Target, a bacterial iron-only hydrogenase system regulator (possibly a single domain of it): MDLRIAIVGIIVEDIKVSDKVNEVLHEYSQYIEGRMGLPKVDENVNVISIVMKAPQDEISAMTGKIGMIENVNCKAVYSRA

Starting binder, a 122-residue nanobody: QVQLVESGGGSVQAGGSLRLSCAASGSTISPFTVGWYRQAPGKQRELVAAITLLGKAWYADFVKGRFTISRDNAKNTVYLQMNSLKPEDTAVYYCKALNLESPEPGEPNYYWGQGTQVTVSS

The predicted pose of the binder on its target:
Amino acid sequence: MDLRIAIVGIIVEDIKVSDKVNEVLHEYSQYIEGRMGLPKVDENVNVISIVMKAPQDEISAMTGKIGMIENVNCKAVYSRA
Amino acid sequence: QVQLVESGGGSVQAGGSLRLSCAASGSTISPFTVGWYRQAPGKQRELVAAITLLGKAWYADFVKGRFTISRDNAKNTVYLQMNSLKPEDTAVYYCKALNLESPEPGEPNYYWGQGTQVTVSS
Repeated sequence: MDLRIAIVGIIVEDIKVSDKVNEVLHEYSQYIEGRMGLPKVDENVNVISIVMKAPQDEISAMTGKIGMIENVNCKAVYSRA
Repeated sequence: QVQLVESGGGSVQAGGSLRLSCAASGSTISPFTVGWYRQAPGKQRELVAAITLLGKAWYADFVKGRFTISRDNAKNTVYLQMNSLKPEDTAVYYCKALNLESPEPGEPNYYWGQGTQVTVSS
């Protein structure tokens, strides 16, 4: 299984769901190389940036689980290598 | 532009089975993570099951092994096989496709279907 590198951007627009987002990130912590969070980028907007190194189906599962949370937008940008 | 059309809903007796389909048109479904949601009268919409572009699936706790989500990219369709149906499963079922990569300019972040009714009588 080939490992991929991805940057995952997460925009949380409802502070009440932050715990759900963090639960998913904790589930995938073995694949997270780095994490940066900026709270209150705007009123009720938190931003999280994640660097992952994982099989693509694990990156897709994490981003999908997060993207399915209401008021959360999640996108991945994959390395070409 | 992607359009999602659900089908396969209907009325069944408790213990019965239904297979829902979410067919995509306008573009391929293959790069999307797709989820099934349901909404019963007077309740909030809730996630039922989801499947990644590579086939990894997850389910809400209330499913308890009764439903299976699958995808067939050649047919541009995602399925929800529902077994051992209960009256509590009565709801409108919607599919949602997530665009998890950077979208083309003007492309939405996700698409919803119109829904299909599932009614389970005791």

The site is largely helical, spanning target Lys20 to Tyr28 and Asp57 to Met68. It continues through a loop at Ile69 and Glu70 into the strand from Cys74 to Tyr78. Residues are numbered sequentially along each chain, not by an antibody scheme.

All complexes here are modeled, and all binding outcomes are predicted from them rather than measured. The baseline is the best design so far, at first the starting nanobody, which has no reliable placement on the target.

The first trial changes binder leucine 54 to aspartate in CDR2, and the model expects binding to stay about level. Trading a hydrophobic side chain for a short acidic one leaves the binding mode unresolved, and the replacement is dropped.

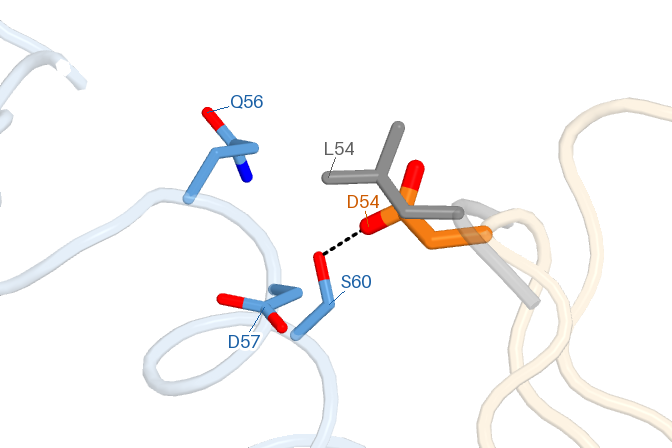
Leucine 54 to aspartate with target Gln56, Asp57 and Ser60; in the close-ups, old side chains are gray, new ones orange and target residues blue. Here and below, any dashes link polar atoms that lie close in one sampled model; the text counts only contacts that most of the models share.

The binder bearing threonine 52 to methionine and tryptophan 58 to tyrosine, both in CDR2, is predicted to underperform the baseline. One side chain grows and the other shrinks, but neither design docks convincingly, so contacts cannot explain the decline.

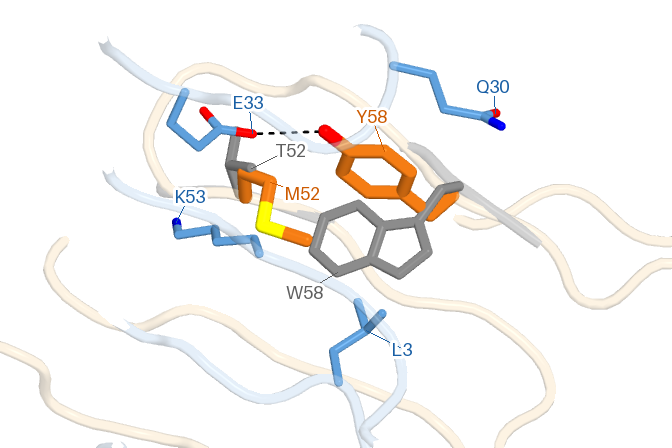
Threonine 52 to methionine and tryptophan 58 to tyrosine with target Leu3, Gln30, Glu33 and Lys53, the old binder laid onto the new pose.

With binder lysine 56 to valine in CDR2, predicted engagement remains roughly steady. Removing this positive charge does not settle the nanobody on the target, and Lys56 stays.

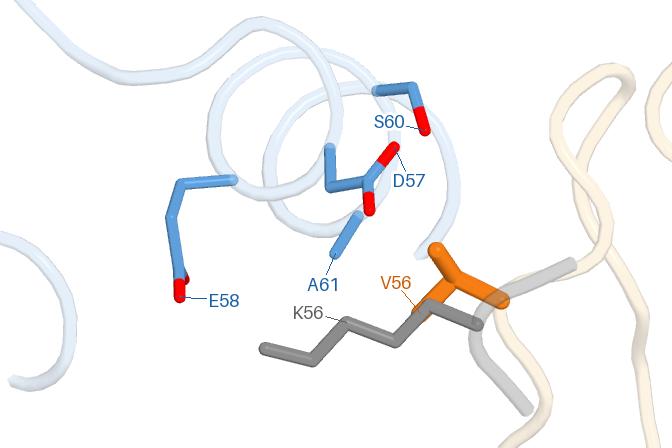
Lysine 56 to valine with target Asp57, Glu58, Ser60 and Ala61.

Pairing threonine 52 to proline with asparagine 99 to lysine in the binder gives a looser modeled hold than the baseline's. Proline restricts the CDR2 backbone and lysine adds charge to CDR3, but the placement is too uncertain to blame either.

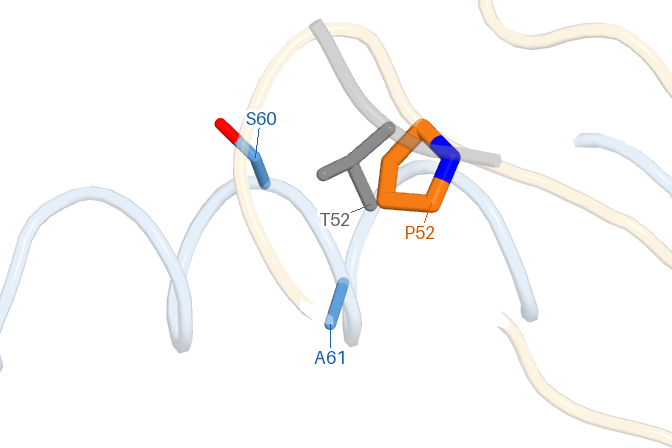
Threonine 52 to proline with target Ser60 and Ala61.

Changing leucine 98 to threonine and leucine 100 to arginine, both in the binder's CDR3, reduces predicted affinity. The loop may miss its hydrophobic surface, though there are no dependable contacts to support that reading.

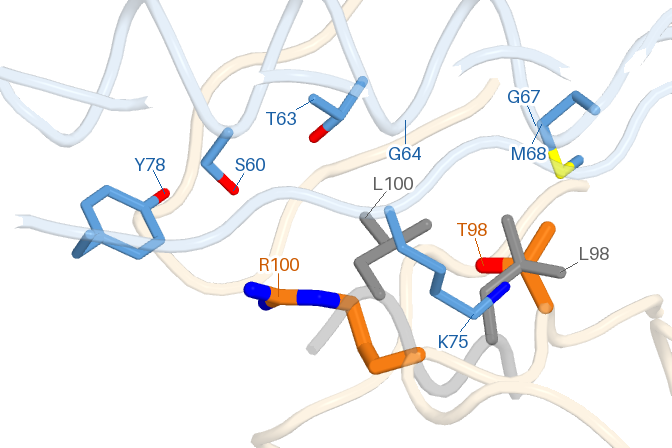
Leucine 98 to threonine and leucine 100 to arginine with target Thr63, Gly64, Gly67, Met68 and Tyr78.

For glycine 35 to isoleucine, alanine 50 to methionine and asparagine 109 to serine, spread over the binder's three CDRs, the model expects binding to fall. The first two add considerable bulk, but the docking stays undefined and the cause is unclear. The starting sequence remains the baseline.

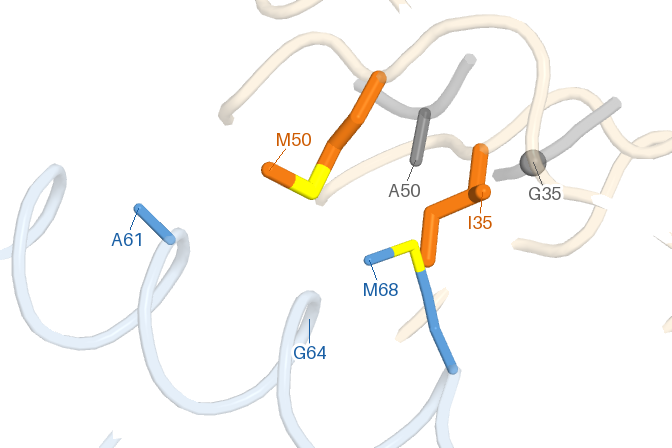
Glycine 35 to isoleucine and alanine 50 to methionine with target Ala61, Gly64 and Met68.

The binder bearing leucine 54 to glutamate is predicted to outperform the baseline by a wide margin. A defined complex appears, with Glu54 lying against target Asp57 and hydrogen bonding to target Ser60. Aspartate carries the same charge and made little difference, so glutamate's extra methylene probably supplies the necessary reach. This variant becomes the baseline.

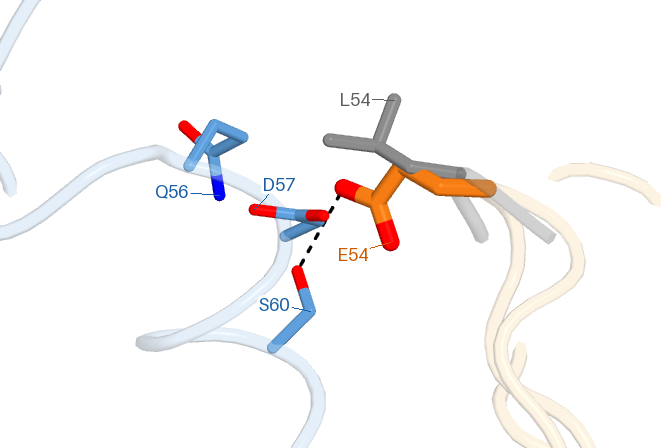
Leucine 54 to glutamate with target Gln56, Asp57 and Ser60.

With threonine 52 to alanine, alanine 57 to proline and tryptophan 58 to isoleucine in CDR2, engagement likely intensifies. The nanobody shifts on the target. Where Thr52 touched target Ser60 and Ala61, Ala52 meets Ala61 and Lys65. Where Trp58 covered target Gly64 and Lys65, Ile58 rests on Lys65 and Ile69. Binder position 57 makes no lasting contact in either form.

Elsewhere, binder Thr33 gains packing against target Lys65 and Met68, and the backbone of binder Leu47 hydrogen bonds to target Glu70. Glu54 gives up its bond to Ser60, and binder Lys56 loses its salt bridge to target Glu58 and its contact with Ala61. Smaller side chains may let the nanobody seat more closely, but this trial cannot divide the credit. All three replacements are carried forward.

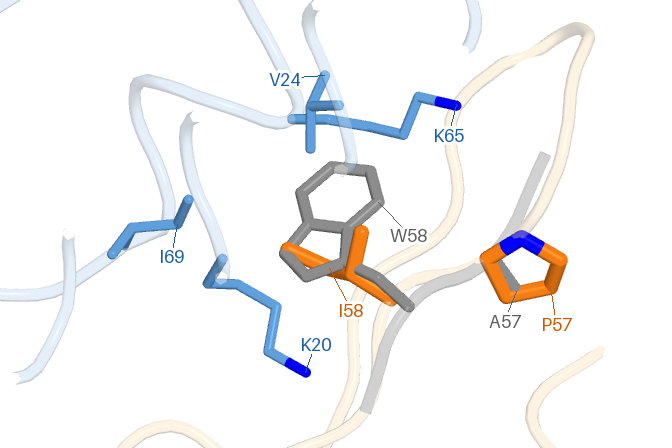
Alanine 57 to proline and tryptophan 58 to isoleucine with target Lys20, Val24, Lys65 and Ile69, the old binder laid onto the new pose.

Judged against this baseline, glycine 55 to tyrosine with tyrosine 59 to tryptophan in CDR2 makes the predicted hold far looser. Binder Gly55 grazed target Glu27, Tyr28 and Lys65, while the backbone of binder Tyr59 bonded to target Lys20. The variant has no reliable placement. A ring at 55 plausibly crowds the helices, although the tryptophan may contribute.

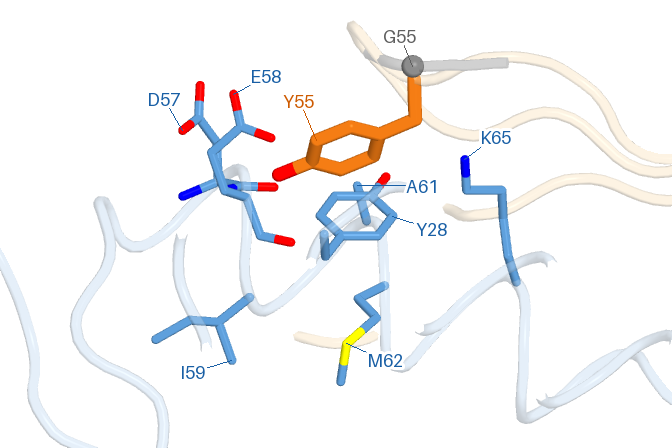
Glycine 55 to tyrosine with target Tyr28, Glu58, Ala61, Met62 and Lys65, the variant laid onto the earlier design's pose.

Changing binder threonine 33 to serine in CDR1 sharply reduces predicted affinity. Thr33 sat against target Gly64, Lys65 and Met68, and with serine the complex loses definition. Serine keeps the hydroxyl and lacks only a methyl group, which suggests that this small piece of nonpolar packing matters greatly.

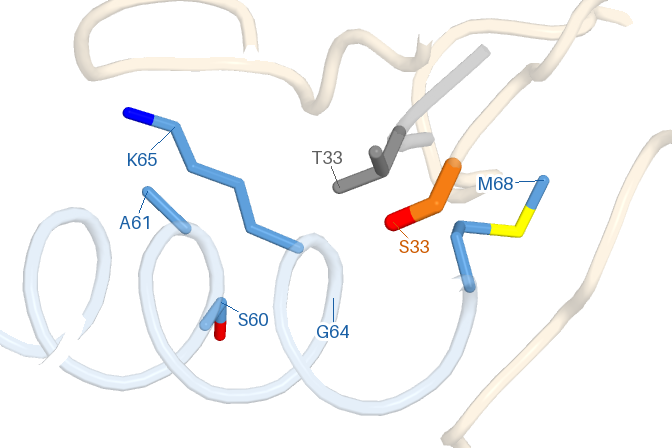
Threonine 33 to serine with target Ala61, Gly64, Lys65 and Met68.

For binder alanine 52 to threonine, the model expects binding to fall steeply. The fit of Ala52 against target Ala61 and Lys65 gives way to uncertain docking. Threonine was tolerated in the earlier pose, but the shifted one seems to leave no room for its branched side chain. Ala52 stays.

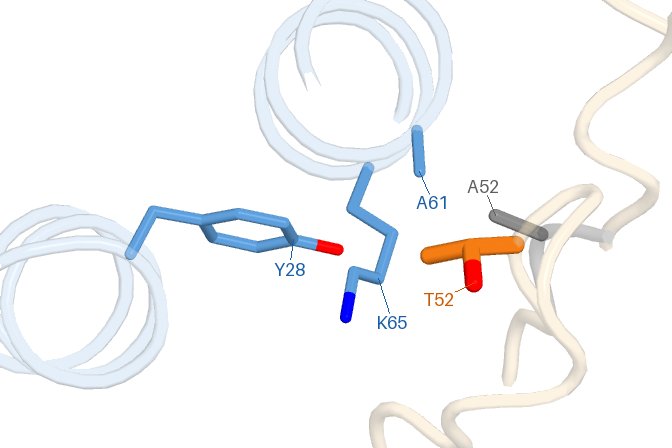
Alanine 52 to threonine with target Tyr28, Ala61 and Lys65, the variant laid onto the earlier design's pose.

The binder bearing phenylalanine 32 to tyrosine in CDR1 and tyrosine 110 to glutamate in CDR3 is predicted to outperform the baseline. Neither position has a persistent target contact before or after, so the interface does not explain the gain. An indirect effect on loop shape is possible. Both replacements join the baseline.

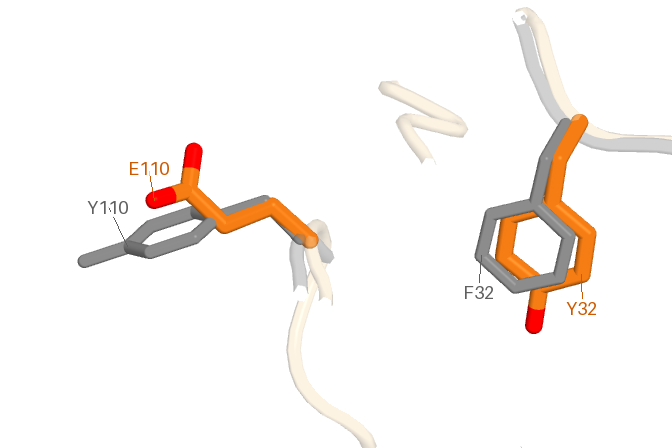
Phenylalanine 32 to tyrosine and tyrosine 110 to glutamate, with no target residue close enough to draw.

With binder leucine 98 to phenylalanine in CDR3, engagement likely strengthens. Both side chains lie on target Gly64, Gly67 and Met68. Glycines leave a flat, exposed patch on a helix, which a ring probably covers better than leucine does. Binder Leu100 also gains contact with target Lys75, while binder Glu101 loses a hydrogen bond to target Tyr78. Phe98 is carried forward.

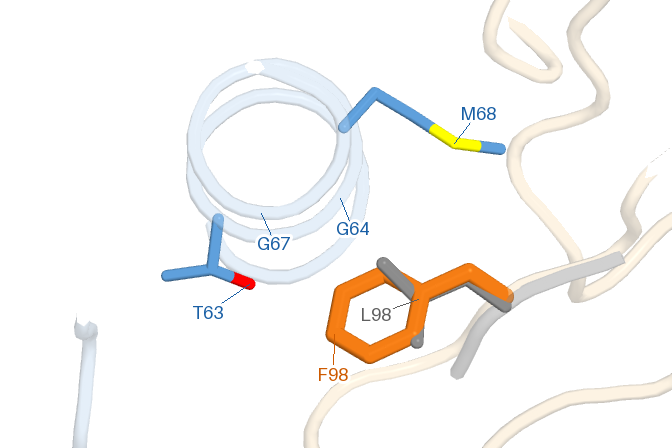
Leucine 98 to phenylalanine with target Thr63, Gly64, Gly67 and Met68.

Changing binder alanine 50 to serine in CDR2 leaves the modeled hold much looser than the baseline's. Ala50 pressed against target Met68, whereas the serine variant finds no dependable pose. The likely cost is burying a hydroxyl beside methionine without a good hydrogen-bond partner.

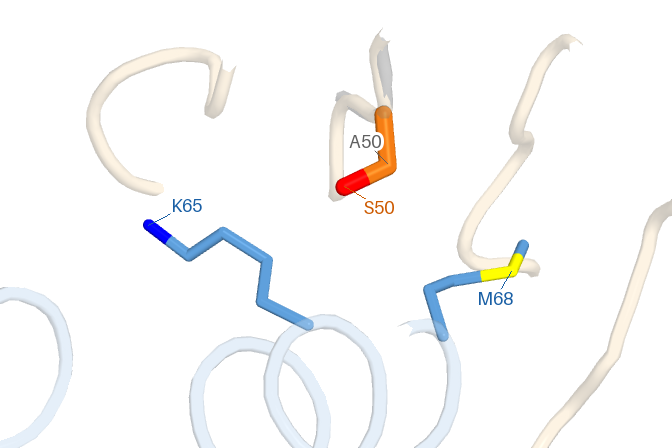
Alanine 50 to serine with target Lys65 and Met68, the variant laid onto the earlier design's pose.

Combining threonine 33 to glutamate with lysine 56 to asparagine in the binder greatly reduces predicted affinity. Besides the packing of Thr33, the baseline has Lys56 leaning on target Glu27 and bonding through its backbone to target Glu27 and Lys65. The variant no longer docks clearly. A long, charged residue probably suits the snug space at 33 poorly, but losing the positive charge near Glu27 could also hurt.

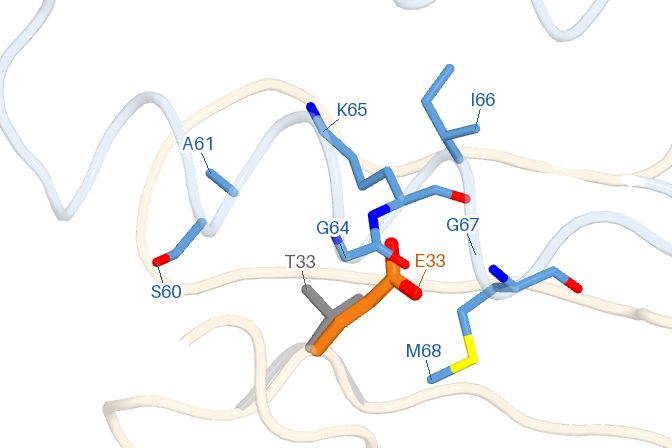
Threonine 33 to glutamate with target Ala61, Gly64, Lys65 and Met68, the variant laid onto the earlier design's pose.

For binder phenylalanine 98 to tyrosine, the model expects binding to fall. The ring still covers target Gly64, Gly67 and Met68, so the contacts alone do not account for the loss. The added hydroxyl may be awkward to accommodate on this nonpolar patch, and Phe98 stays.

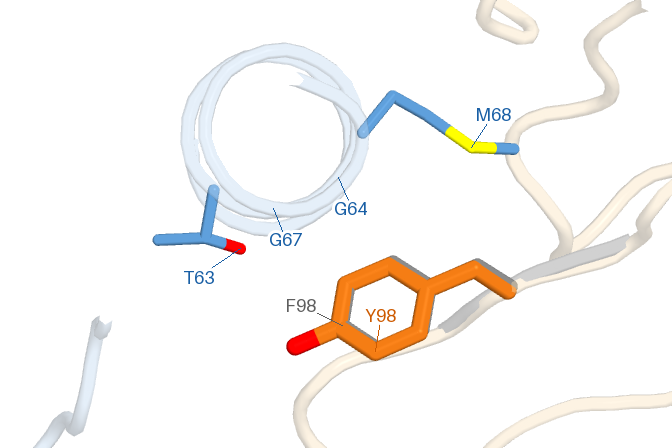
Phenylalanine 98 to tyrosine with target Thr63, Gly64, Gly67 and Met68.

The binder bearing alanine 52 to arginine is predicted to fall far short of the baseline. The close approach to target Ala61 and Lys65 is lost along with any clear pose. As with threonine, size is the likely problem, here compounded by a positive charge next to Lys65.

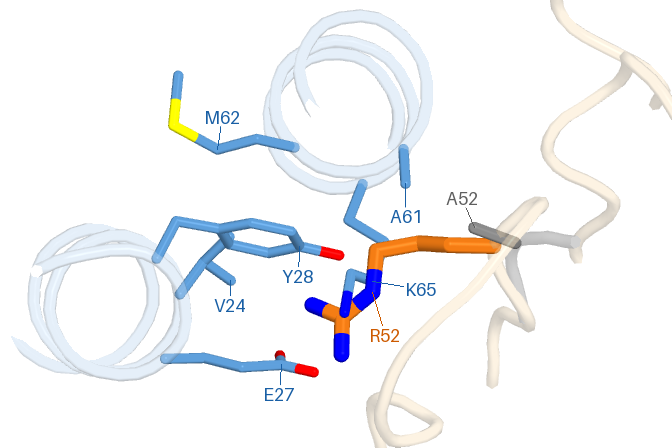
Alanine 52 to arginine with target Glu27, Tyr28, Ala61 and Lys65, the variant laid onto the earlier design's pose.

The best design overall carries Tyr32, Ala52, Glu54, Pro57, Ile58, Phe98 and Glu110. It has a well-defined modeled interface and is predicted to bind far better than the starting nanobody.

Its sequence: QVQLVESGGGSVQAGGSLRLSCAASGSTISPYTVGWYRQAPGKQRELVAAIALEGKPIYADFVKGRFTISRDNAKNTVYLQMNSLKPEDTAVYYCKAFNLESPEPGEPNEYWGQGTQVTVSS

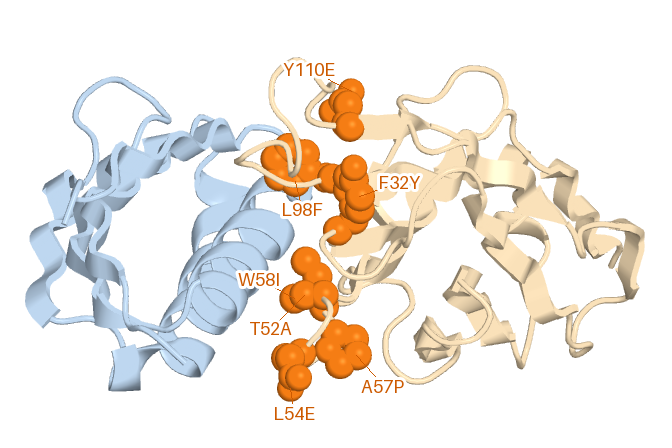
The whole final complex, with the target pale blue, the binder pale orange and side chains that differ from the start as orange spheres.

The predictions favor a binder that fits closely around the target helix from Ala61 to Met68. Target Met68 is the hub, surrounded by binder Thr33, Tyr37, Leu47, Ala50, Lys96 and Phe98, with Tyr37 also hydrogen bonding to its backbone. The favored side chains are threonine at 33, alanine at 50 and 52, and a plain aromatic ring at 98 over target Gly64 and Gly67. Binder Ile58 extends the packing to target Lys65 and Ile69.

At the rim, the backbones of binder Leu47, Lys56 and Tyr59 bond to the target, and binder Asp61 forms a salt bridge with target Lys20. Binder Leu100 rests on target Thr63, Cys74 and Lys75, and binder Glu101 on target Tyr78. None of these is tested alone in the final pose. Glutamate at binder 54 is favored for establishing a pose, although its original hydrogen bond does not persist.

The predictions disfavor serine at binder 33 or 50, a hydroxyl on the ring at 98, and side chains larger than alanine at 52. Bulk at 55 and charge at 33 also look risky, though each is seen only alongside another replacement.